Tuning a minibinder against a halobacterial histidine kinase

The target is a histidine kinase from Halobacteria, possibly just one domain of the full protein. The binding site is a set of helices and nearby loops, mixing hydrophobic side chains with polar and charged ones.

Target sequence: MGNDTERHVEDVMTASVATISRDATVSEAASTMRDRNISSLLVLGGETGIVTSTDVLEAVAEARDPERTHVEDLMTASVESINVGLRLQEVAAMMTNYGINHLPVRDKDGDYVGIVSSTDLRETIASQSAEQ

Starting binder, 69 residues: SNYYFYSIAAVMVQKFRERERKARERAARSGNKEAEREVEELREIADRAEEAFQAGDPDTLLEIIRNNM

The predicted pose of the binder on its target:
């Protein structure tokens, strides 16, 4: 049964899922991230994607027009989702194997319930090490 | 525009400060030199991120993010 190694995605993920349309502007994405104080959004309206605050910052650094650039232009497209019950070790392996830093999380009913990041995993591991 | 930079940069600086705070809590529990060094390293990173934010410098902030997140 459970022990220290059975930490699961739901224990570390960002549980508030904010969504945005792939047709939305980067300006709208930035406003949503600021208003919700979050750094990633689930992109709907086709294949599921993720857009992050880093993507927006890159667009700013490249001097892209935030009113004429759209989420689909910046997002990571066609991301696979993971189950909320997955163990952290399994998620870390997936992120490494696919070269990805964010994964949408679904519950057993198929509903999106969060996003987990590689940073979330690293911070959890650091906390576990300090407890030893 | 500068508004979009500052909005997003503020979110990122807050995340770096949260990492620093959590490290400080870990160091308070353990008290060892490794934990103390982690706090100092994360404080330096957060300070650099905040400086880039205040300077309106997205290139420096991105560099910090890429190297530390």
């Amino acid at each position: 049964m459970g022990n220290d190694t059975e930490r699961h995605v739901e224990d570390v993920m960002t549980a508030s899922v904010a969504t945005i349309s792939r047709d939305a502007t980067v300006s709208e994405a930035a406003s949503t991230m600021r208003d919700r104080n979050i750094s990633s959004l689930l992109v709907l309206g086709g294949e599921t994607g993720i857009v992050t605050s880093t993507d927006v910052l890159e667009a700013v650094a490249e001097a892209r027009d935030p009113e004429r650039t759209h989420v689909e232009d910046l997002m990571t497209a066609s991301v696979e989702s993971i189950n909320v019950g997955l163990r952290l070790q399994e998620v870390a392996a997936m992120m490494t194997n696919y070269g990805i830093n964010h994964l949408p999380v679904r519950d057993k009913d198929g509903d999106y319930v969060g996003i987990v990041s590689s940073t979330d995993l690293r911070e959890t591991i650091a906390s576990q090490s300090a407890e030893q | 525009s500068n508004y979009y930079f500052y909005s997003i940069a503020a979110v990122m600086v807050q995340k770096f400060r949260e990492r620093e705070r959590k490290a400080r809590e870990r160091a308070a529990r353990s008290g060892n030199k490794e934990a103390e060094r982690e706090v100092e390293e994360l404080r330096e990173i957060a300070d650099r991120a905040e400086e880039a934010f205040q300077a309106g410098d997205p290139d420096t902030l991105l560099e910090i993010i890429r190297n530390n997140m």

The binder meets the site mainly with its first and third helices. All structures and binding effects here come from computer models, not from measurements. Each trial changes binder residues in the working design, the best so far, and is compared with it.

What happens when first-helix Met12, resting against the target's Ser53, becomes Leu? Result: the two come out level in the prediction, and Met stays. Leu reaches the target's Leu57 as well, but one hydrophobic side chain seems to serve as well as the other.

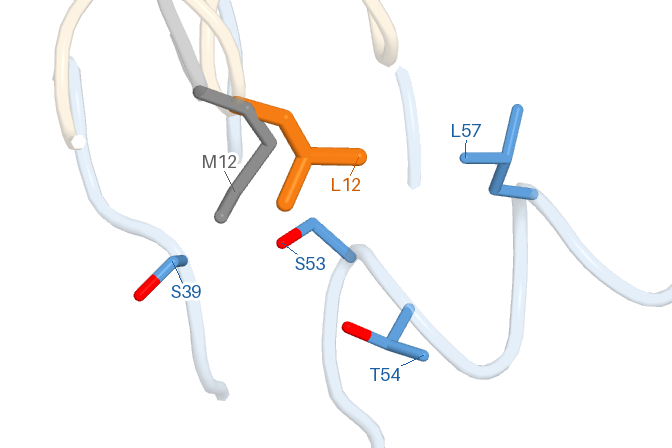
Met12 to Leu near the target's Ser53 and Leu57, with the old side chain gray, the new one orange and target residues blue. In every panel, a dashed line is a polar contact in that particular model; the text follows the consensus of the predictions, so the two can differ.

How about Ser7 to Tyr, where the first helix meets the target's Arg34? Result: it comes out far behind in the prediction and is dropped. The model cannot place the binder reliably, perhaps because the ring is too bulky here.

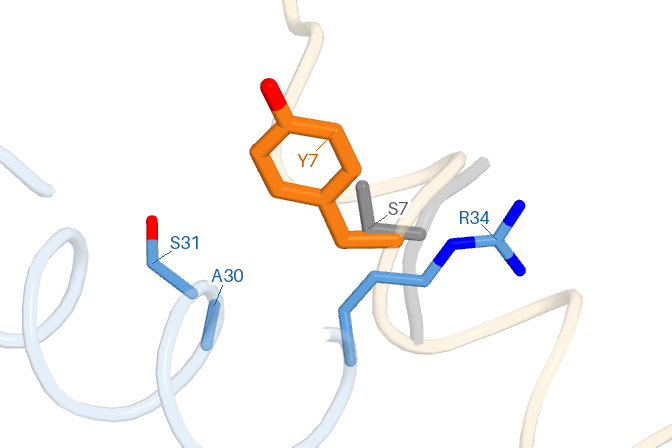
Ser7 to Tyr near the target's Ala30, Ser31 and Arg34.

What of Lys22 to Arg with Ser30 to Phe? Along the first helix, Lys22 forms a salt bridge with the target's Glu123, while Ser30 has no lasting contact. Result: the pair comes out ahead in the prediction, and both are kept. Arg preserves the bridge, and Phe lies against the target's Ala130 and Glu131. The added contact may help, though neither change is tested alone.

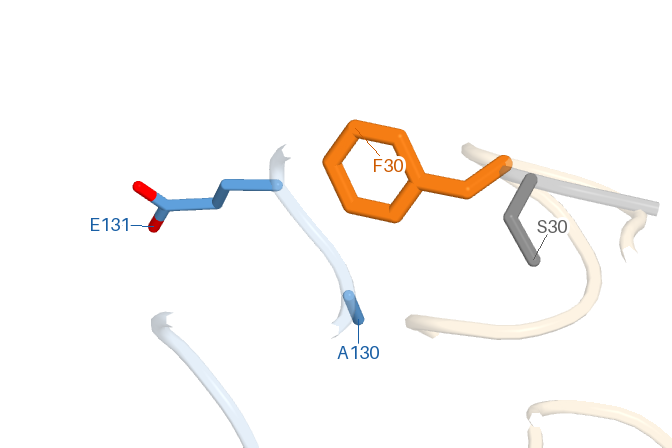
Ser30 to Phe beside the target's Ala130 and Glu131.

What follows from Arg19 to Glu with Asp59 to Glu? First-helix Arg19 touches the target's Thr119 and pairs with its Glu123, and third-helix Asp59 grazes its Ala61. Result: the variant falls behind in the prediction and is set aside. Glu19 gains a salt bridge to the target's Arg122 but sits near the like charge of Glu123, a plausible cost. Glu59 remains peripheral.

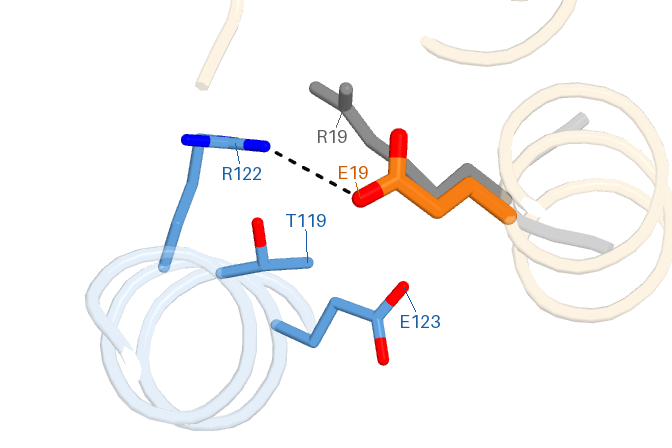
Arg19 to Glu among the target's Thr119, Arg122 and Glu123.

How does Val11 to Thr fare, at a first-helix position that leans on the target's Arg34? Result: Thr comes out behind in the prediction, so Val stays. No reliable binding arrangement emerges. Thr has Val's shape with a hydroxyl replacing a methyl, which suggests that nonpolar character matters here.

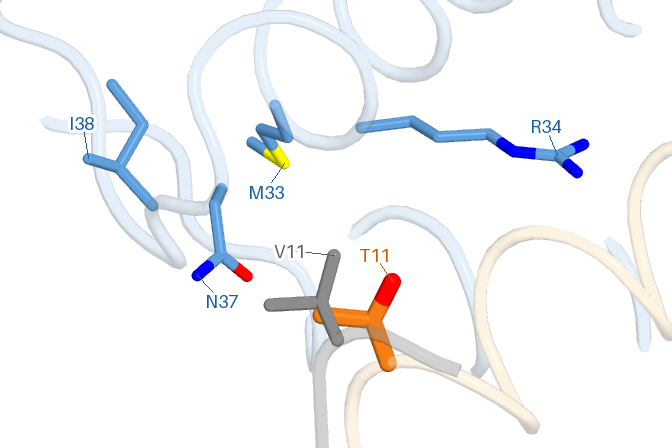
Val11 to Thr near the target's Met33, Arg34 and Ile38.

What if Arg19, still touching the target's Thr119 and Glu123, becomes Met? Result: the prediction puts Met ahead, and it joins the working design. It keeps the Thr119 contact and gives up the salt bridge. With both Arg122 and Glu123 nearby on the target, a neutral chain may fit more comfortably than either charge.

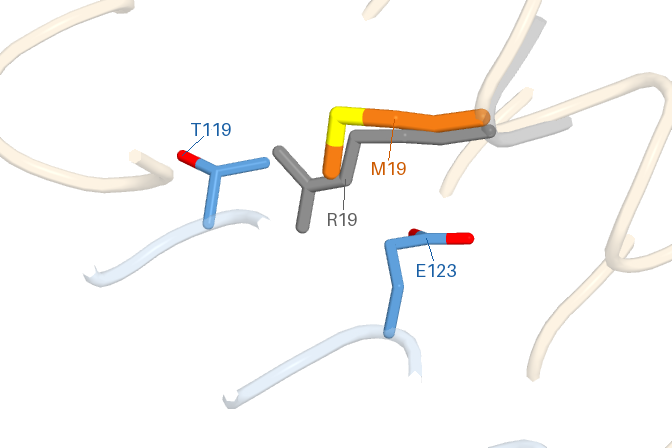
Arg19 to Met beside the target's Thr119 and Glu123.

What about Val11 to Thr together with Lys15 to Gly? Val11 contacts the target's Arg34, and Lys15, a turn along, brushes its Ser39. Result: this pair lands far behind in the prediction and is discarded. Neither new residue holds a contact. Gly tends to loosen helices, which may compound the cost of Thr.

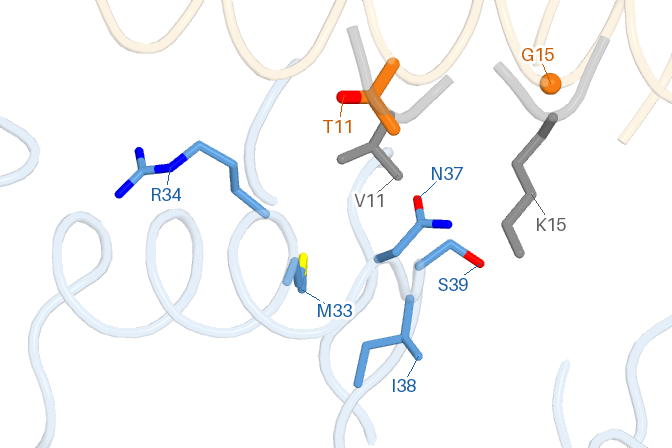
Val11 to Thr and Lys15 to Gly near the target's Arg34 and Ser39.

And Val11 to Ile, at that same contact with the target's Arg34? Result: it comes out about even in the prediction, and Val remains. Ile also reaches the target's Met33. Staying hydrophobic appears to be enough, with no clear reward for the extra carbon.

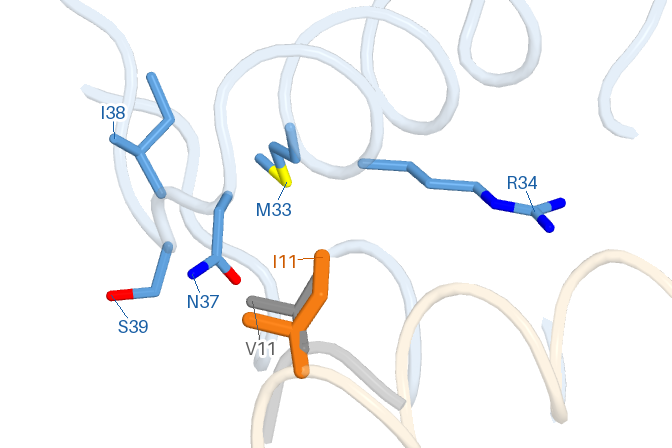
Val11 to Ile near the target's Met33 and Arg34.

What comes of Ser7 to Gln, Glu36 to Ile and Met69 to Gln? Ser7 now only skims the target's Arg34, second-helix Glu36 has no regular partner, and terminal Met69 lightly touches the target's Ser118, Thr119 and Arg122. Result: the set moves ahead in the prediction, and all three carry forward. Gln7 lies along Arg34 and hydrogen-bonds to the target's Ser31, Gln69 bonds to its Asn101 and, through the backbone, Arg122, and Ile36 stays out of contact. The new bonds may contribute, but the credit cannot be divided.

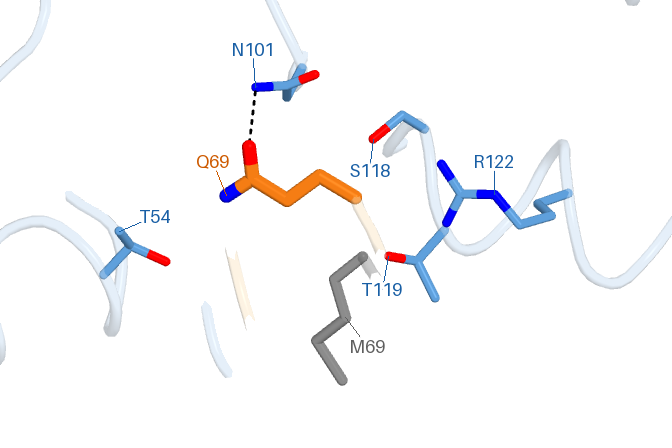
Met69 to Gln near the target's Asn101, Ser118 and Arg122.

What does Ile8 to Val do? This first-helix residue nestles among the target's Met33, Ser53, Val56 and Leu57. Result: Val comes out ahead in the prediction and is adopted. It trades Met33 for the target's Ala30, while binder Val11 reaches the target's Ile38 and binder Leu62 its Thr54. A smaller side chain may let the helices settle closer.

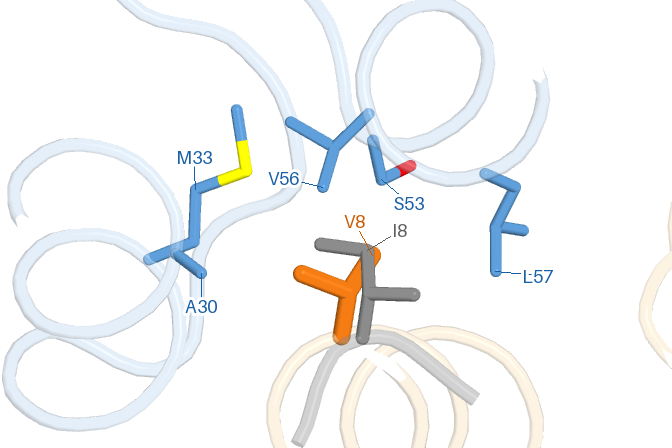
Ile8 to Val among the target's Ala30, Met33, Ser53, Val56 and Leu57.

How do Tyr4 to Val, Ala10 to Thr, Met12 to Leu and Ile65 to Val do together? First-helix Tyr4 touches the target's Val26, Ala30, Val56, Val60 and Pro66 and bonds to its Arg64 backbone. Ala10 has no stable partner, Met12 meets the target's Ser53, and third-helix Ile65 grazes its Thr54 and Leu57. Result: the prediction places the group ahead, and all four are kept. Val4 sits against the target's Ser27, Ala30, Val60 and Pro66, Thr10 meets its Arg34, Leu12 adds its Leu57, and Val65 rests on its Thr54. Compact side chains may fit better overall, though Leu12 alone made no difference earlier.

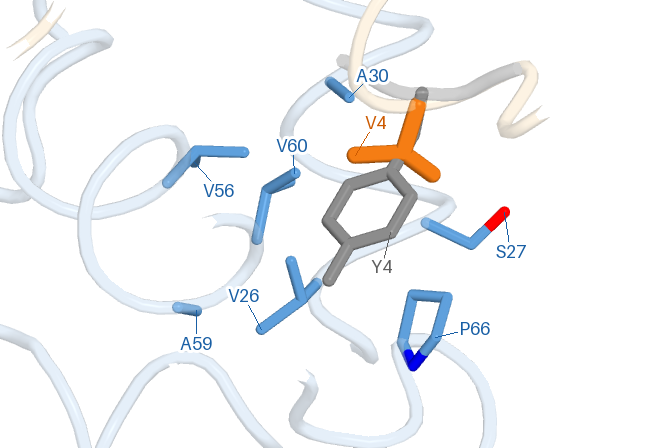
Tyr4 to Val near the target's Ser27, Ala30, Val60 and Pro66.

What happens with Gln69 to Asn, where Gln bonds to the target's Asn101 and, by its backbone, Arg122? Result: the prediction is essentially unchanged, and Gln stays. The shorter Asn keeps only the backbone bond, so the link to Asn101 looks dispensable.

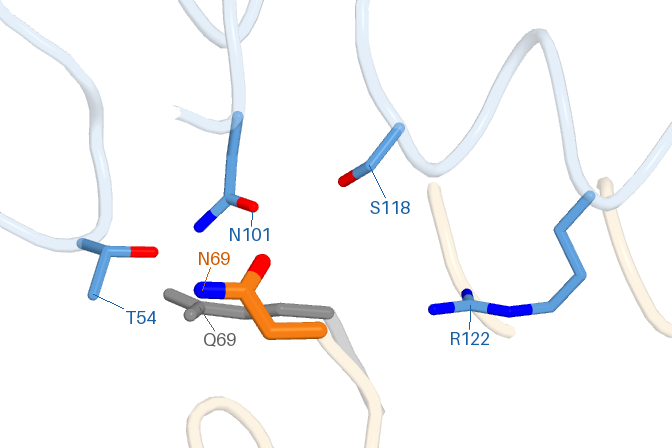
Gln69 to Asn near the target's Asn101 and Arg122.

What about binder Phe30 to Tyr, against the target's Ala130 and Glu131? Result: they finish level in the prediction, leaving Phe in place. Tyr makes the same contacts, and its hydroxyl apparently adds little.

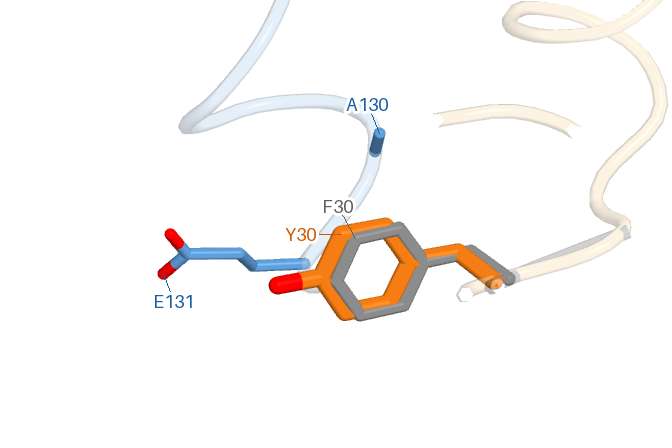
Phe30 to Tyr beside the target's Ala130 and Glu131.

What of Gln7 to Ala, Gln14 to Asp and Phe30 to Ser? Gln7 contacts the target's Ala30, Ser31 and Arg34, first-helix Gln14 skims its Asn37, and Phe30 covers its Ala130 and Glu131. Result: the trio comes out about even in the prediction and is not kept. Ala7 loses the Ser31 bond, Asp14 stays marginal, and Ser30 bonds to the Ala130 backbone. Neither the Gln7 bond nor the Phe30 ring seems essential, though effects could cancel.

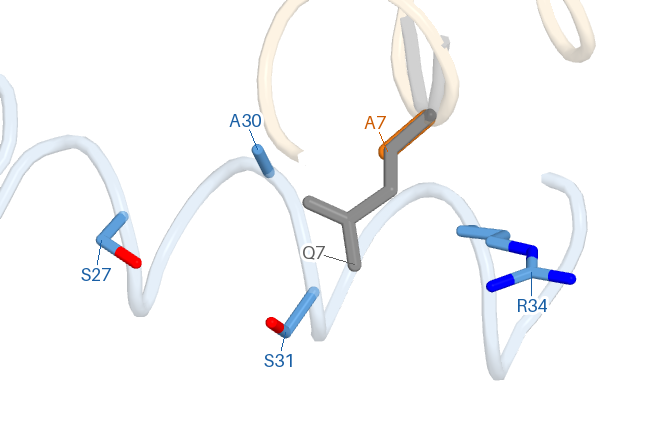
Gln7 to Ala near the target's Ala30, Ser31 and Arg34.

How does Val4 to Tyr fare alongside Phe30 to Ser? Val4 touches the target's Ser27, Ala30, Val60 and Pro66, and Phe30 its Ala130 and Glu131. Result: the pair slips behind in the prediction and is dropped. Tyr4 regains its bond to the target's Arg64 backbone, but it and binder Val8 both lose the target's Ala30, and Ser30 touches only Ala130. Since Ser30 was tolerated in the previous trial, Tyr's bulk is the likelier cause, though unproven.

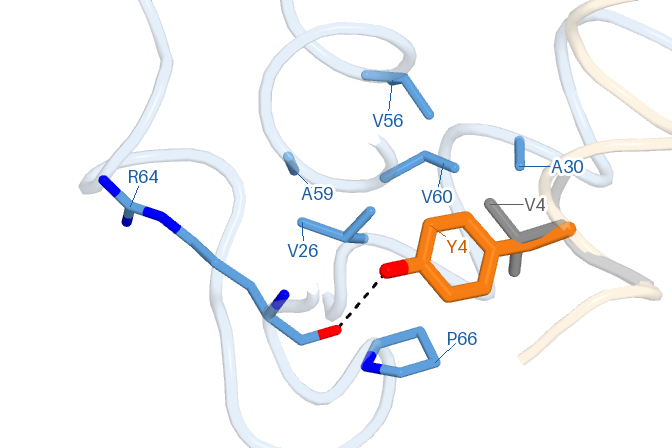
Val4 to Tyr near the target's Val26, Ala30, Val60 and Arg64.

What if Gln7, touching the target's Ala30 and Arg34 and bonded to its Ser31, returns to Ser? Result: the prediction has them level, and Gln remains. Ser keeps the packing without the bond, again suggesting that the bond is optional.

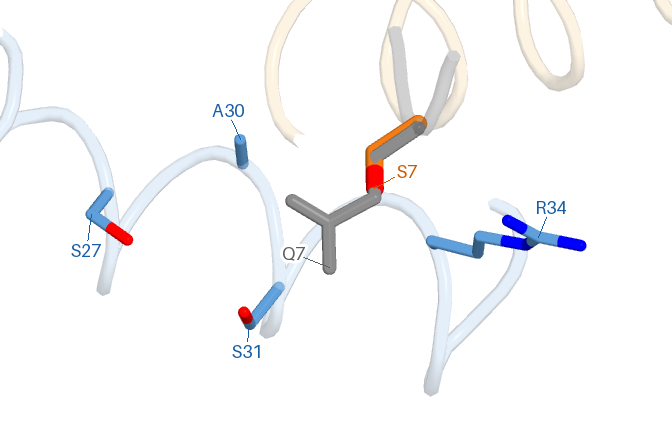
Gln7 to Ser near the target's Ala30, Ser31 and Arg34.

What follows from Thr10 to Trp, Val11 to Asp and Asn68 to Glu? Thr10 meets the target's Arg34, Val11 its Met33, Arg34 and Ser39, and the backbone of third-helix Asn68 bonds to its Arg122. Result: this variant comes out far behind in the prediction and is discarded. Glu68 keeps the bond, but Trp10 finds no lasting contact and Asp11 merely brushes the target's Asn37 and Ser39. A charge at position 11 is a likely problem, given how Thr fared.

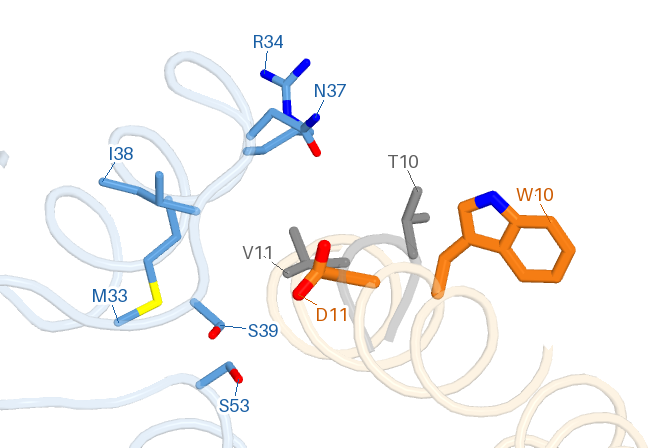
Val11 to Asp and Thr10 to Trp near the target's Met33, Arg34 and Ser39.

What about Asn2 to Met with Val8, Lys15 and Asn68 each to Tyr? Loop residue Asn2 grazes the target's Val60, Val8 sits among its Ala30, Val56 and Leu57, Lys15 skims its Ser39 and Thr119, and Asn68 has the backbone bond to its Arg122. Result: the prediction puts the set far behind, and none is kept. The model finds no dependable placement. Crowding by Tyr8 is plausible where even Ile trailed Val, but the other changes may share the cost.

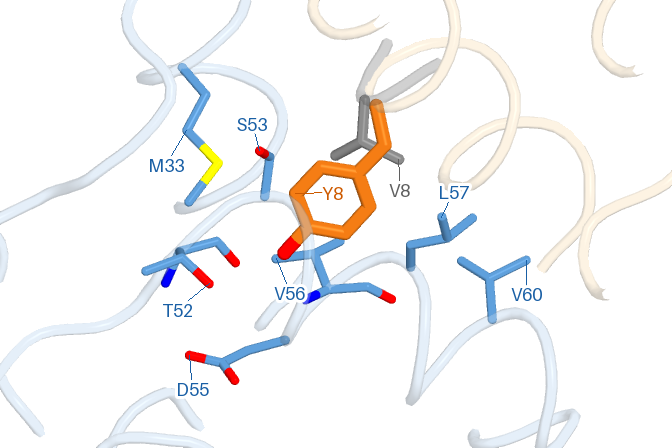
Val8 to Tyr, laid onto the earlier design's pose, near the target's Met33, Val56 and Leu57.

What comes of Val11 to Ile, Leu62 to Asn, Val65 to Asn and Gln69 to Tyr? Val11 touches the target's Met33, Arg34 and Ser39, third-helix Leu62 its Leu57 and Glu58, Val65 its Thr54, and Gln69 its Asn101 and Arg122. Result: the combination falls far behind in the prediction and is set aside. Ile11 keeps Val's contacts, Asn62 loses Glu58, Asn65 bonds to Thr54, and Tyr69 loses the hydrogen bonds. Ile11 was harmless earlier, so suspicion falls on the other changes, especially the polar replacements in the third helix.

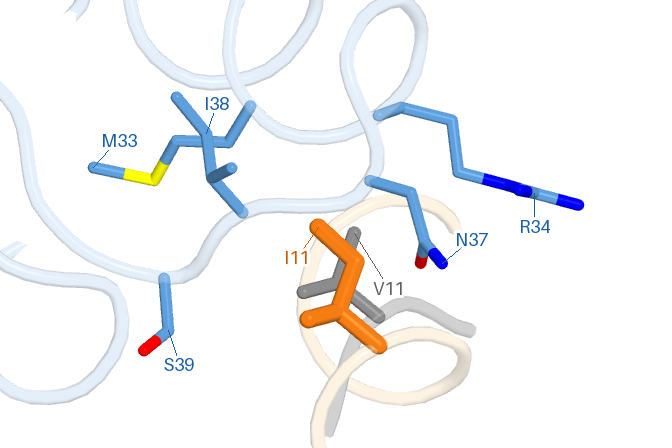
Val11 to Ile near the target's Met33, Arg34 and Ser39.

The overall best is the design from the trial that introduced Val4, Thr10, Leu12 and Val65. It comes out far ahead of the start in the prediction, with a confidently modelled interface.

Final binder: SNYVFYQVATVLVQKFREMERRARERAARFGNKEAIREVEELREIADRAEEAFQAGDPDTLLEIVRNNQ

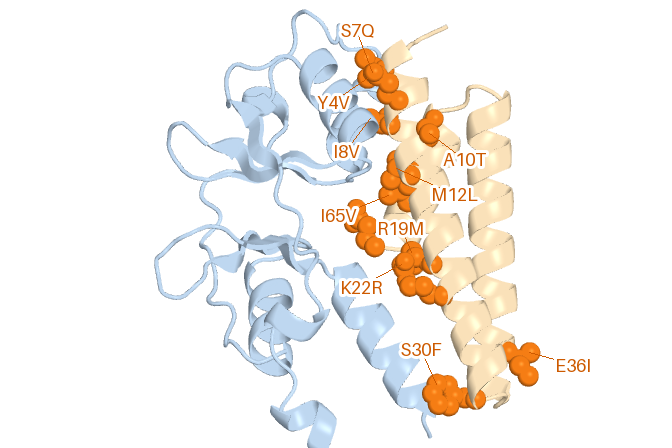
The final complex, with the target pale blue, the binder pale orange and side chains that differ from the start as orange spheres.

For this target, the predictions favor a hydrophobic face built around compact side chains. Binder Val4 and Val8 cover the patch formed by the target's Ala30, Val56, Leu57 and Val60, while Val or Ile at 11 meets its Met33 and Arg34. Met or Leu serves at 12. Binder Phe5, Pro58, Leu61, Leu62 and Val65 complete the packing along the target's helix from Thr54 to Ala61, although none of these was varied alone.

Further out, the predictions favor neutral Met at binder position 19 against the target's Thr119. The modelled salt bridges run from binder Arg22 to the target's Glu123 and from binder Arg66 to its Glu58. Position 7 accepts Ser, Ala or Gln, position 30 Phe or Tyr and probably Ser, and position 69 Gln or Asn. The clearest things to avoid are a large ring at 7 and a polar residue at 11. Combined changes also caution against Tyr at 4 or 8, Gly at 15, Glu at 19 and Asn at 62 and 65.